The target was the Thoeris anti-defense 2-like domain-containing protein from Lactobacillaceae.

Target sequence: MKISKAIKEAQKSGRGIARHSNEPRPCIYIPTNTSAGIIVLPNYQQAFVRWAPSLDDLTAKDWFVIG

Starting nanobody (both chains numbered sequentially as shown): QVQLQESGGGLVQPGGSLRLSCAASGFTSSTLLESWVRQAPGEGREWVSSIIWSNGNTYYADSVKGRFTIARDNVKNTLYLLMDSLKSDDTAVYYCAKDDSDGSIYDYKFYWGQGTQVTVSS

Folding the sequences together gives this model.
Amino acid sequence: MKISKAIKEAQKSGRGIARHSNEPRPCIYIPTNTSAGIIVLPNYQQAFVRWAPSLDDLTAKDWFVIG
Amino acid sequence: QVQLQESGGGLVQPGGSLRLSCAASGFTSSTLLESWVRQAPGEGREWVSSIIWSNGNTYYADSVKGRFTIARDNVKNTLYLLMDSLKSDDTAVYYCAKDDSDGSIYDYKFYWGQGTQVTVSS
Repeated sequence: MKISKAIKEAQKSGRGIARHSNEPRPCIYIPTNTSAGIIVLPNYQQAFVRWAPSLDDLTAKDWFVIG
Repeated sequence: QVQLQESGGGLVQPGGSLRLSCAASGFTSSTLLESWVRQAPGEGREWVSSIIWSNGNTYYADSVKGRFTIARDNVKNTLYLLMDSLKSDDTAVYYCAKDDSDGSIYDYKFYWGQGTQVTVSS
């Protein structure tokens, strides 16, 4: 799905989003409305705040809800 | 068996205070992110506050900044939300959320409690 739809669905369930093209080891993105912005969990050992998406990420159609 | 149990909700008057607690048990690995998320009737879930385990940094929604404080007690494995200057707009079910990560993509999960009701009414 497009990123905007994935974010809306993830917010309903309080879950994260990821891309199918990054499977089997997707980076997980947690869309929040806090000052952390979108939190990035790239390797499940670290969390980064305020994700800076690429143009490819914003225009991708392979987003899904995960978590 | 992973469990999260929220408590501390209730009915308060505007300007009042509450402390929410979330007791966690059964987690097998390191947590990266702990959060409080609320849901008012007929609305989607709104992230209220988050704490990053590795550095202790805290983050808040603009609507609660300066009024709410997230904290944790590592000995008790308990997450807190201290709520001051409560408003009617704070009325919601409050959920705690905690991840369980052992460095494996296949075992990464977000866990949610059952929620505790906070009602702010005059």

All structures and outcomes below came from computational predictions of the interface, and none was confirmed by experiment.

## Candidate 1

L32I+G103R was predicted to bind better than the starting nanobody and became the incumbent. In CDR1, I32 kept leucine's contacts with target Y44 and Q45 but lost target Q46. In CDR3, G103 had only grazed target Y44, whereas arginine lay against both Y44 and Q45. Binder Y106 also reached target Y44, and framework W112 gained packing and a hydrogen bond at target S13. Fuller coverage of the Y44 loop may have helped, though neither mutation was tested alone.

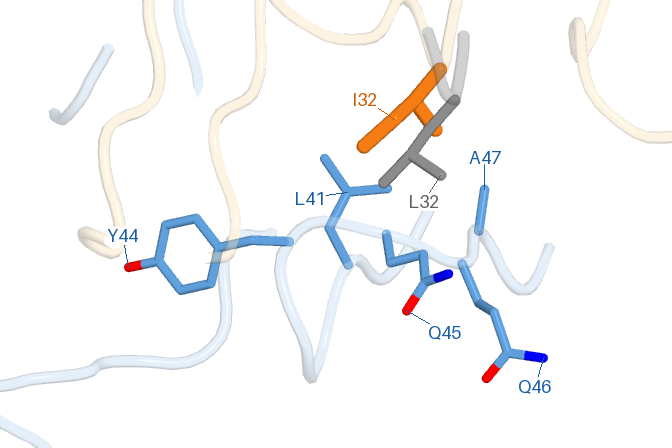
L32I beside target L41 and Y44 to A47, with the old side chain gray, the new one orange and target residues blue. Throughout, dashed lines are the polar contacts of just the one model drawn; some don't hold up in repeat predictions, and the text doesn't count them.

## Candidate 2

The calculation strongly disfavored L33G+R103V and gave no reliable binding pose. Binder L33 had covered target I30 and I39, two hydrophobic strand residues that glycine has no side chain to bury. Valine also lacks the reach with which R103 had met target Y44 and Q45, so either loss could have mattered.

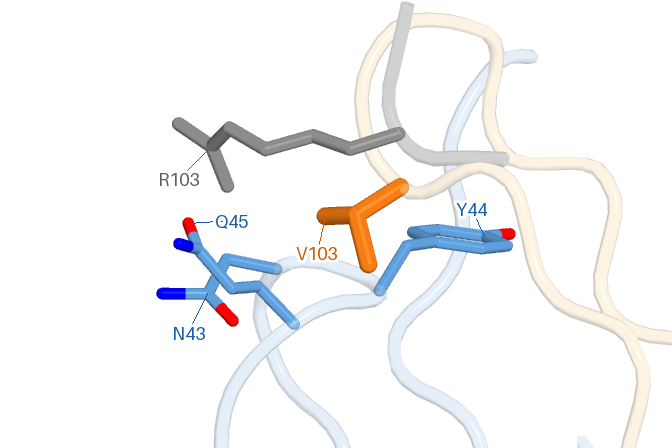
R103V overlaid near target N43, Y44 and Q45.

## Candidate 3

L33I+S104N was favored by the calculation, and both mutations were carried forward. Binder residue 33 kept target I39 and exchanged target I30 for L41, while residue 104 made no lasting contact before or after. This suggested that isoleucine's branching suited the hydrophobic patch, although an indirect effect of N104 remained possible.

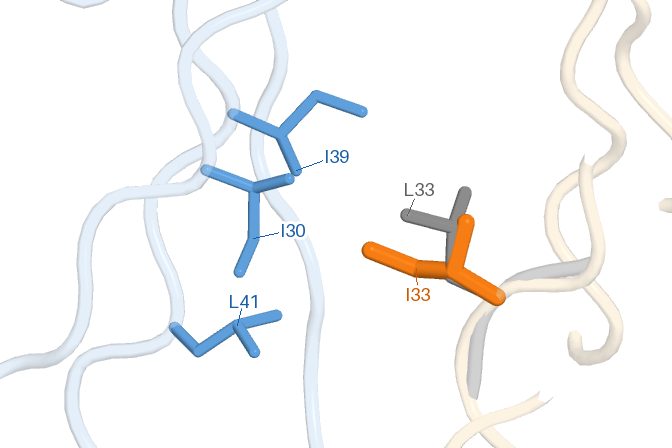
L33I with target I30, I39 and L41.

## Candidate 4

Predicted binding was far worse with I52L+S101Y+R103Y, which could not be placed with confidence. In the incumbent, I52 had touched target A47, S101 had hydrogen-bonded to the backbone of target Y44, and R103 to target Q45. Two bulky rings may have been hard to accommodate where those polar contacts had formed.

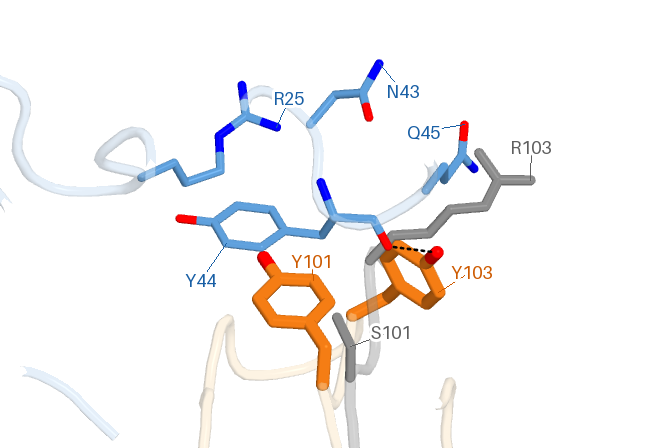
R103Y and S101Y near target R25, N43, Y44 and Q45.

## Candidate 5

D107Y+Y108T was heavily disfavored, leaving no trustworthy model of the complex. Binder D107 had only brushed target Y44, but Y108 had spread across target I28, I30, L41 and Y44. Threonine cannot cover as much nonpolar surface, making the lost ring the likelier cause.

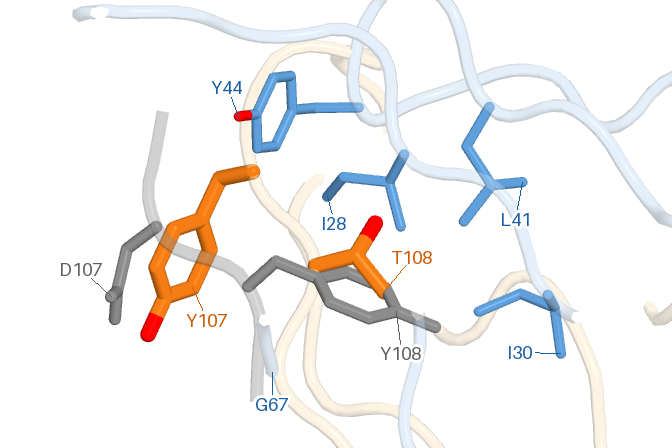
Y108T and D107Y overlaid near target I28, I30, L41 and Y44.

## Candidate 6

I105A+Y106H was predicted to bind worse than the incumbent. Binder residue 105 had no stable partner in either form. H106 kept tyrosine's packing against target R25 and Y44 and even added a hydrogen bond to R25, so the contacts did not explain the decline.

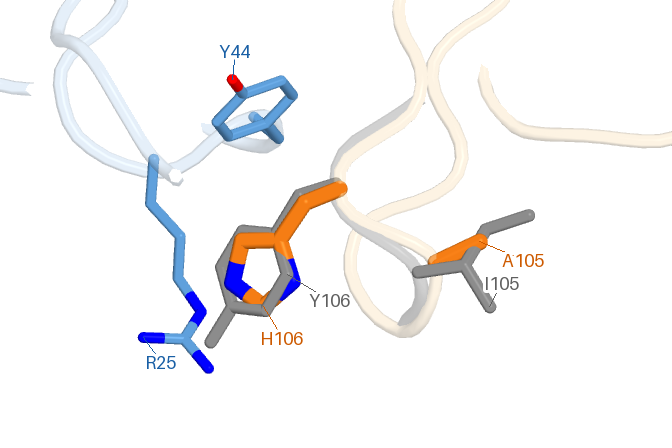
Y106H and I105A with target R25 and Y44.

## Candidate 7

The calculation came out strongly against D99G+R103I+Y108V, and the pose was uncertain. Valine removed the ring lying on the target's hydrophobic strands, and isoleucine could not reproduce arginine's hydrogen bond to target Q45. Binder D99 had scarcely met target L41, but glycine there might have loosened CDR3.

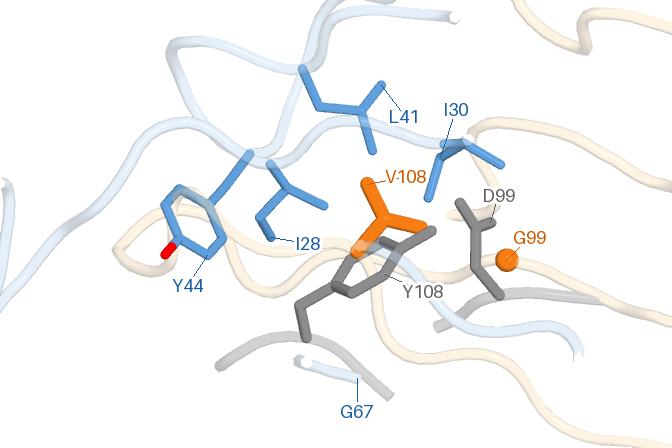
Y108V and D99G overlaid near target I28, I30, L41 and Y44.

## Candidate 8

D99P+R103S was predicted to bind far worse, with no dependable pose. Serine was probably too short to replace binder R103 along target Y44 and Q45. Proline restricts the backbone and could have reshaped CDR3, even from a position with little direct contact.

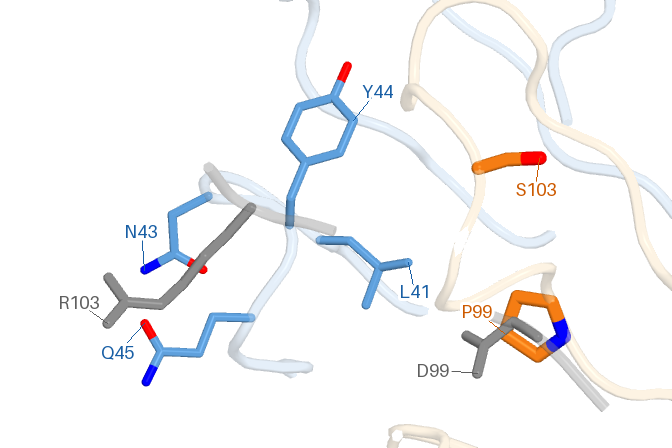
R103S and D99P overlaid near target L41, Y44 and Q45.

## Candidate 9

Y59I+Y106E was strongly disfavored, and no convincing complex emerged. In CDR2, Y59 had rested on target S35, A36 and V49, while in CDR3, Y106 had rested on target R25 and Y44. Aromatic surface was thus removed from two separate patches, and their shares of the damage could not be separated.

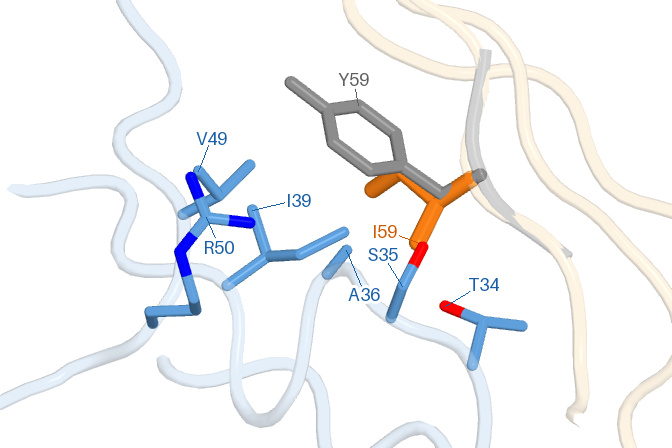
Y59I overlaid near target S35, A36 and V49.

## Candidate 10

With R103N+K109Q, the nanobody was predicted to bind worse. N103 only skimmed target Q45, losing arginine's packing and hydrogen bond, while binder residue 109 stayed marginal at target G67. Binder Y106 lost target R25 and Y44, and Y108 lost target I30. New contacts from binder I33, I105 and F110 apparently did not compensate.

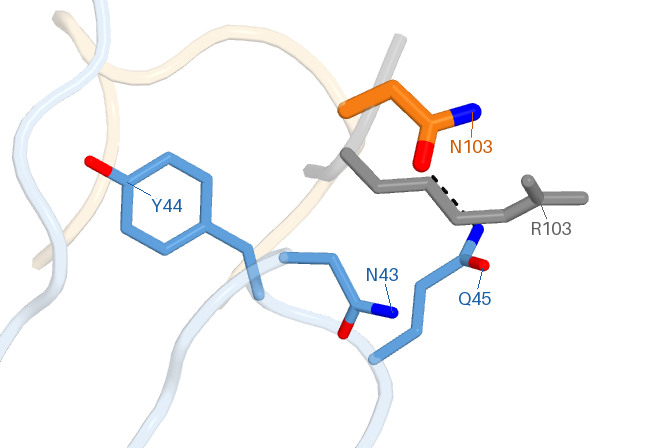
R103N beside target N43, Y44 and Q45.

## Candidate 11

I32L+Y59N+Y106T fell far behind the incumbent in predicted binding and had no reliable placement. Binder I32 had contacted target Y44, Q45 and A47, but leucine had been compatible with a defined pose in the starting design. Suspicion therefore fell more on the loss of the same two tyrosines as in candidate 9, here to small polar residues.

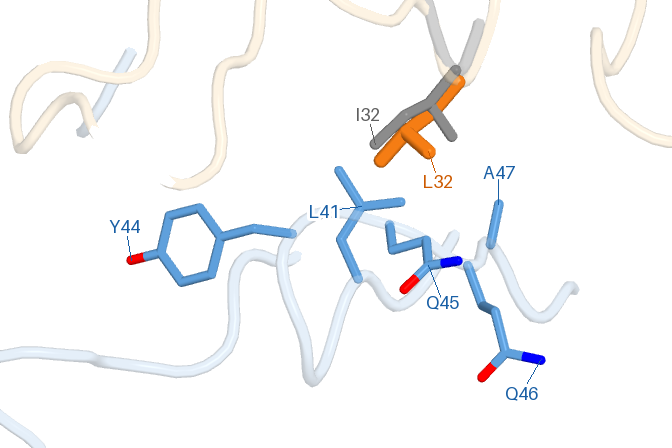
I32L overlaid near target L41 and Y44 to A47.

## Candidate 12

The calculation sharply disfavored I52L+Y108T and could not settle on a pose. Leucine kept the hydrophobic character of binder I52 beside target A47, whereas threonine gave up the broad ring over target I28, I30, L41 and Y44. This again pointed to Y108, although I52L had also appeared in the disfavored candidate 4.

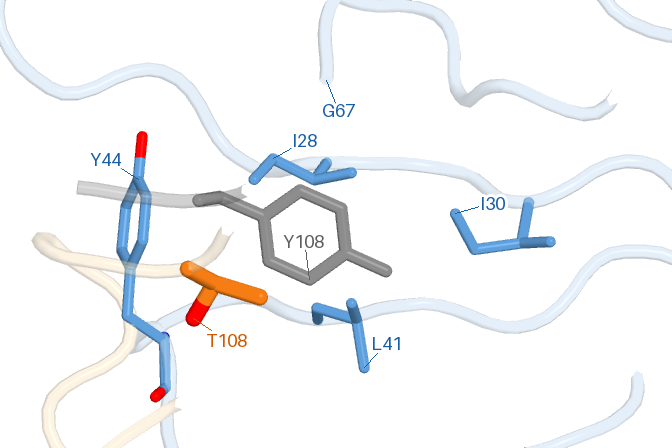
Y108T overlaid near target I28, I30, L41 and Y44.

## Candidate 13

I32A+R103G was predicted to bind much worse, and its position on the target was unresolved. Binder I32 and R103 had both pressed against target Y44 and Q45. Trimming them together probably withdrew the support that CDR1 and CDR3 each gave this loop.

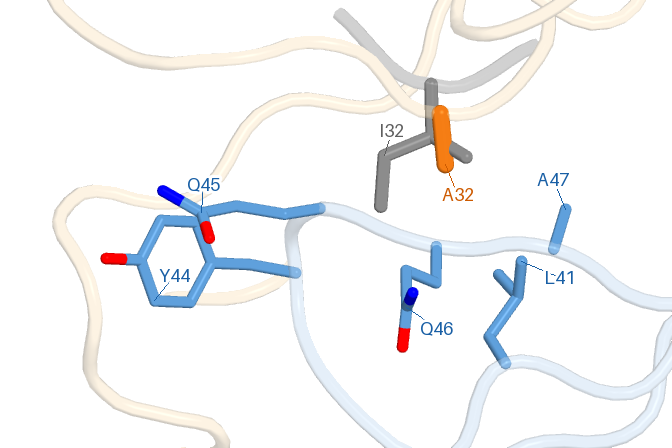
I32A beside target L41 and Y44 to A47.

## Candidate 14

I32Y+I33L was disfavored by a wide margin, with no credible pose. Tyrosine may have been too large for the space binder I32 occupied by target Y44, Q45 and A47. The return to L33 also undid the isoleucine that had met target I39 and L41, though earlier designs had accommodated that leucine.

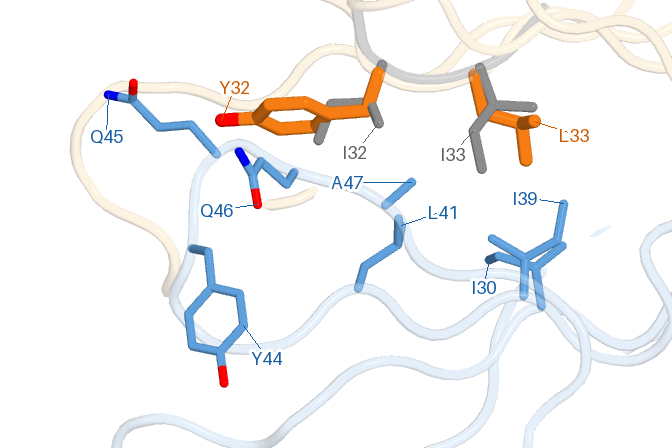
I32Y and I33L among target I39, L41, Y44, Q45 and A47.

## Candidate 15

D100R+D102R+I105A was predicted to bind far better and became the incumbent. None of the three old residues had held a steady contact. Now the backbone of R102 hydrogen-bonded to the backbone of target Y44 and to target Q45, A105 nestled against target P26, I28 and Y44, and R100 lightly touched Y44. Binder S101 gave up its bond to target Y44, I52 left target A47, and I32 traded target Y44 for Q46.

The pattern suggested that CDR3 had reseated, with the small alanine allowing a close approach. I105A had made no such contact in candidate 6, so its value probably depended on the accompanying mutations.

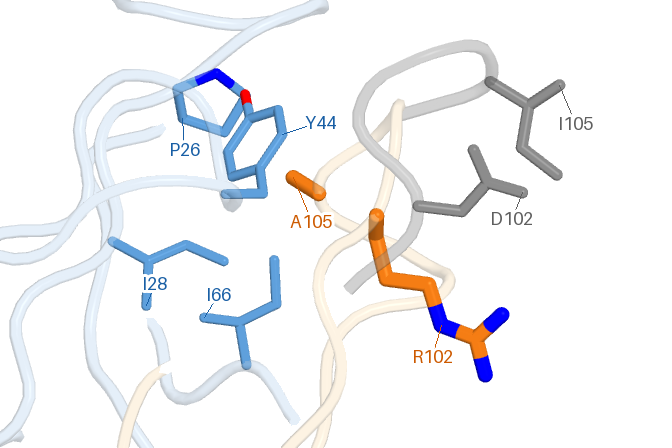
I105A and D102R overlaid near target P26, I28, Y44 and I66.

## Candidate 16

R102L+N104S was strongly disfavored against the new incumbent. L102 retained the backbone pairing with target Y44 but lost the bond to Q45, and binder residue 104 remained peripheral. Binder I32 and I33 both lost target L41, despite gains at binder I52, Y106 and Y108. The side chains may have helped position the interface, but the contacts only partly explained so large a drop.

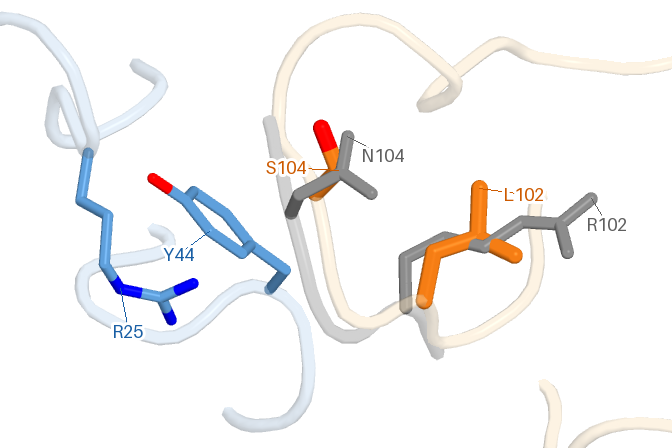
R102L and N104S near target R25 and Y44.

## Candidate 17

Far worse binding was predicted for I32L+A105Y. Y105 lay against target R25 and Y44, away from alanine's site by P26 and I28, and binder R102 lost its backbone pairing with target Y44. L32 exchanged target L41 and A47 for Y44. The ring was plausibly too large for the close CDR3 fit, though leucine may have contributed.

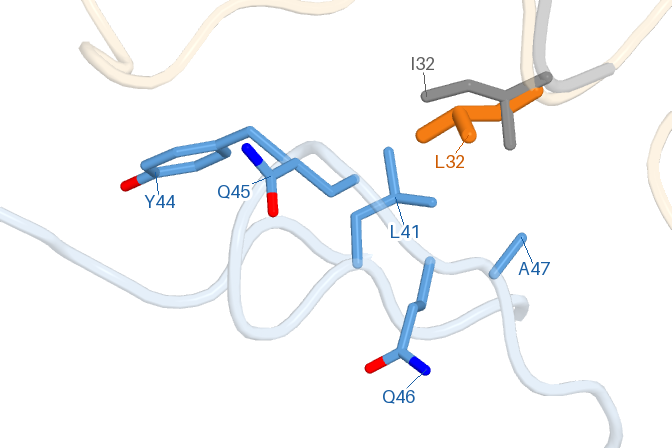
I32L beside target L41 and Y44 to A47.

## Candidate 18

The calculation heavily disfavored R102L+A105E, yielding no secure pose. Glutamate brought extra length and a charge to where A105 had met the largely nonpolar target P26, I28 and Y44, probably a poor match. The arginine whose backbone had bonded to target Y44 and Q45 was replaced too, as in candidate 16.

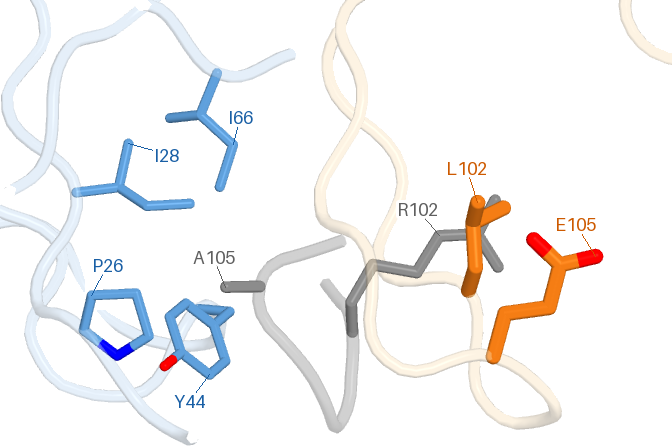
A105E and R102L overlaid near target P26, I28, Y44 and I66.

## Candidate 19

I32L+R102G+A105D was predicted to bind far worse. G102 lost the backbone hydrogen bonds and only grazed target Y44, while D105 left alanine's site and just brushed target R25. L32 gained target Y44 but lost Q46 and A47. Glycine's flexibility and the cost of burying aspartate could both have unseated CDR3.

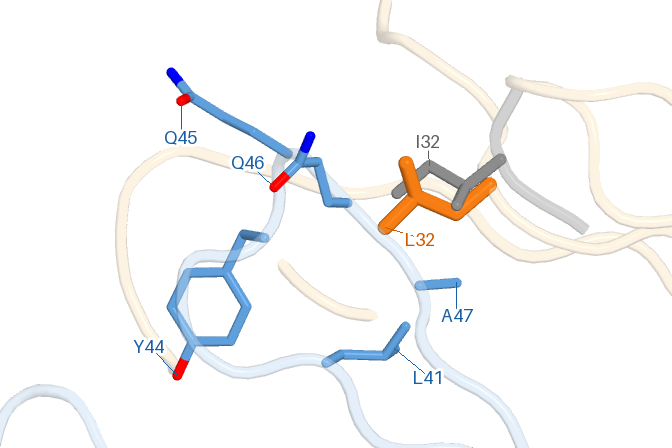
I32L with target L41 and Y44 to A47.

## Resulting design

Candidate 15 was the best overall and was predicted to bind far better than the start, with a confidently modelled interface. It carried L32I+L33I+D100R+D102R+G103R+S104N+I105A.

Final sequence: QVQLQESGGGLVQPGGSLRLSCAASGFTSSTIIESWVRQAPGEGREWVSSIIWSNGNTYYADSVKGRFTIARDNVKNTLYLLMDSLKSDDTAVYYCAKDRSRRNAYDYKFYWGQGTQVTVSS

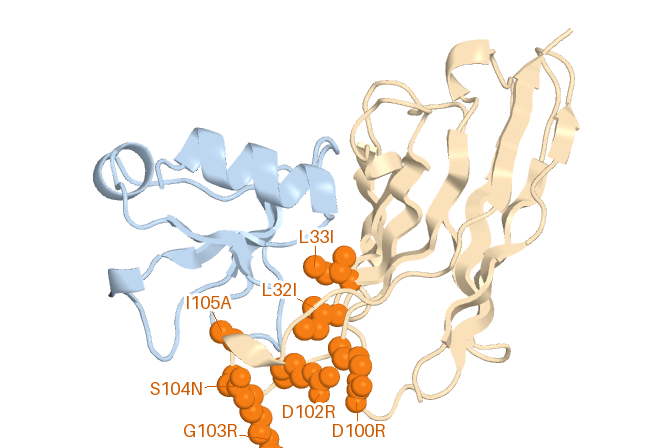
The whole final complex, with the target pale blue, the binder pale orange and side chains that differ from the start as orange spheres.

## What this target wants

The predictions favored a binder that covered the target's hydrophobic strand residues I28, I30, I39 and L41 while gripping its loop from Y44 to A47. Because mutations always came in groups, individual preferences remained inferences.

On the binder, this meant isoleucines at 32 and 33 and an aromatic Y108 over the strands, with W47 and F110 covering target I30. Binder Y59 and the backbone of Y60 held a second patch around target S35. In CDR3, the favored combination had arginines at 100, 102 and 103, with the backbone of 102 bonded to target Y44 and Q45 and that of 103 to target R25. A small, nonpolar A105 fitted against target P26, I28 and Y44, and Y106 reached target E23 and I66.

The predictions disfavored candidates that replaced binder tyrosines 59, 106 or 108, shrank 32 or 33, or gave up arginine at 102 or 103. They also argued against bulky rings at 32, 101 or 105 and acidic side chains at 105.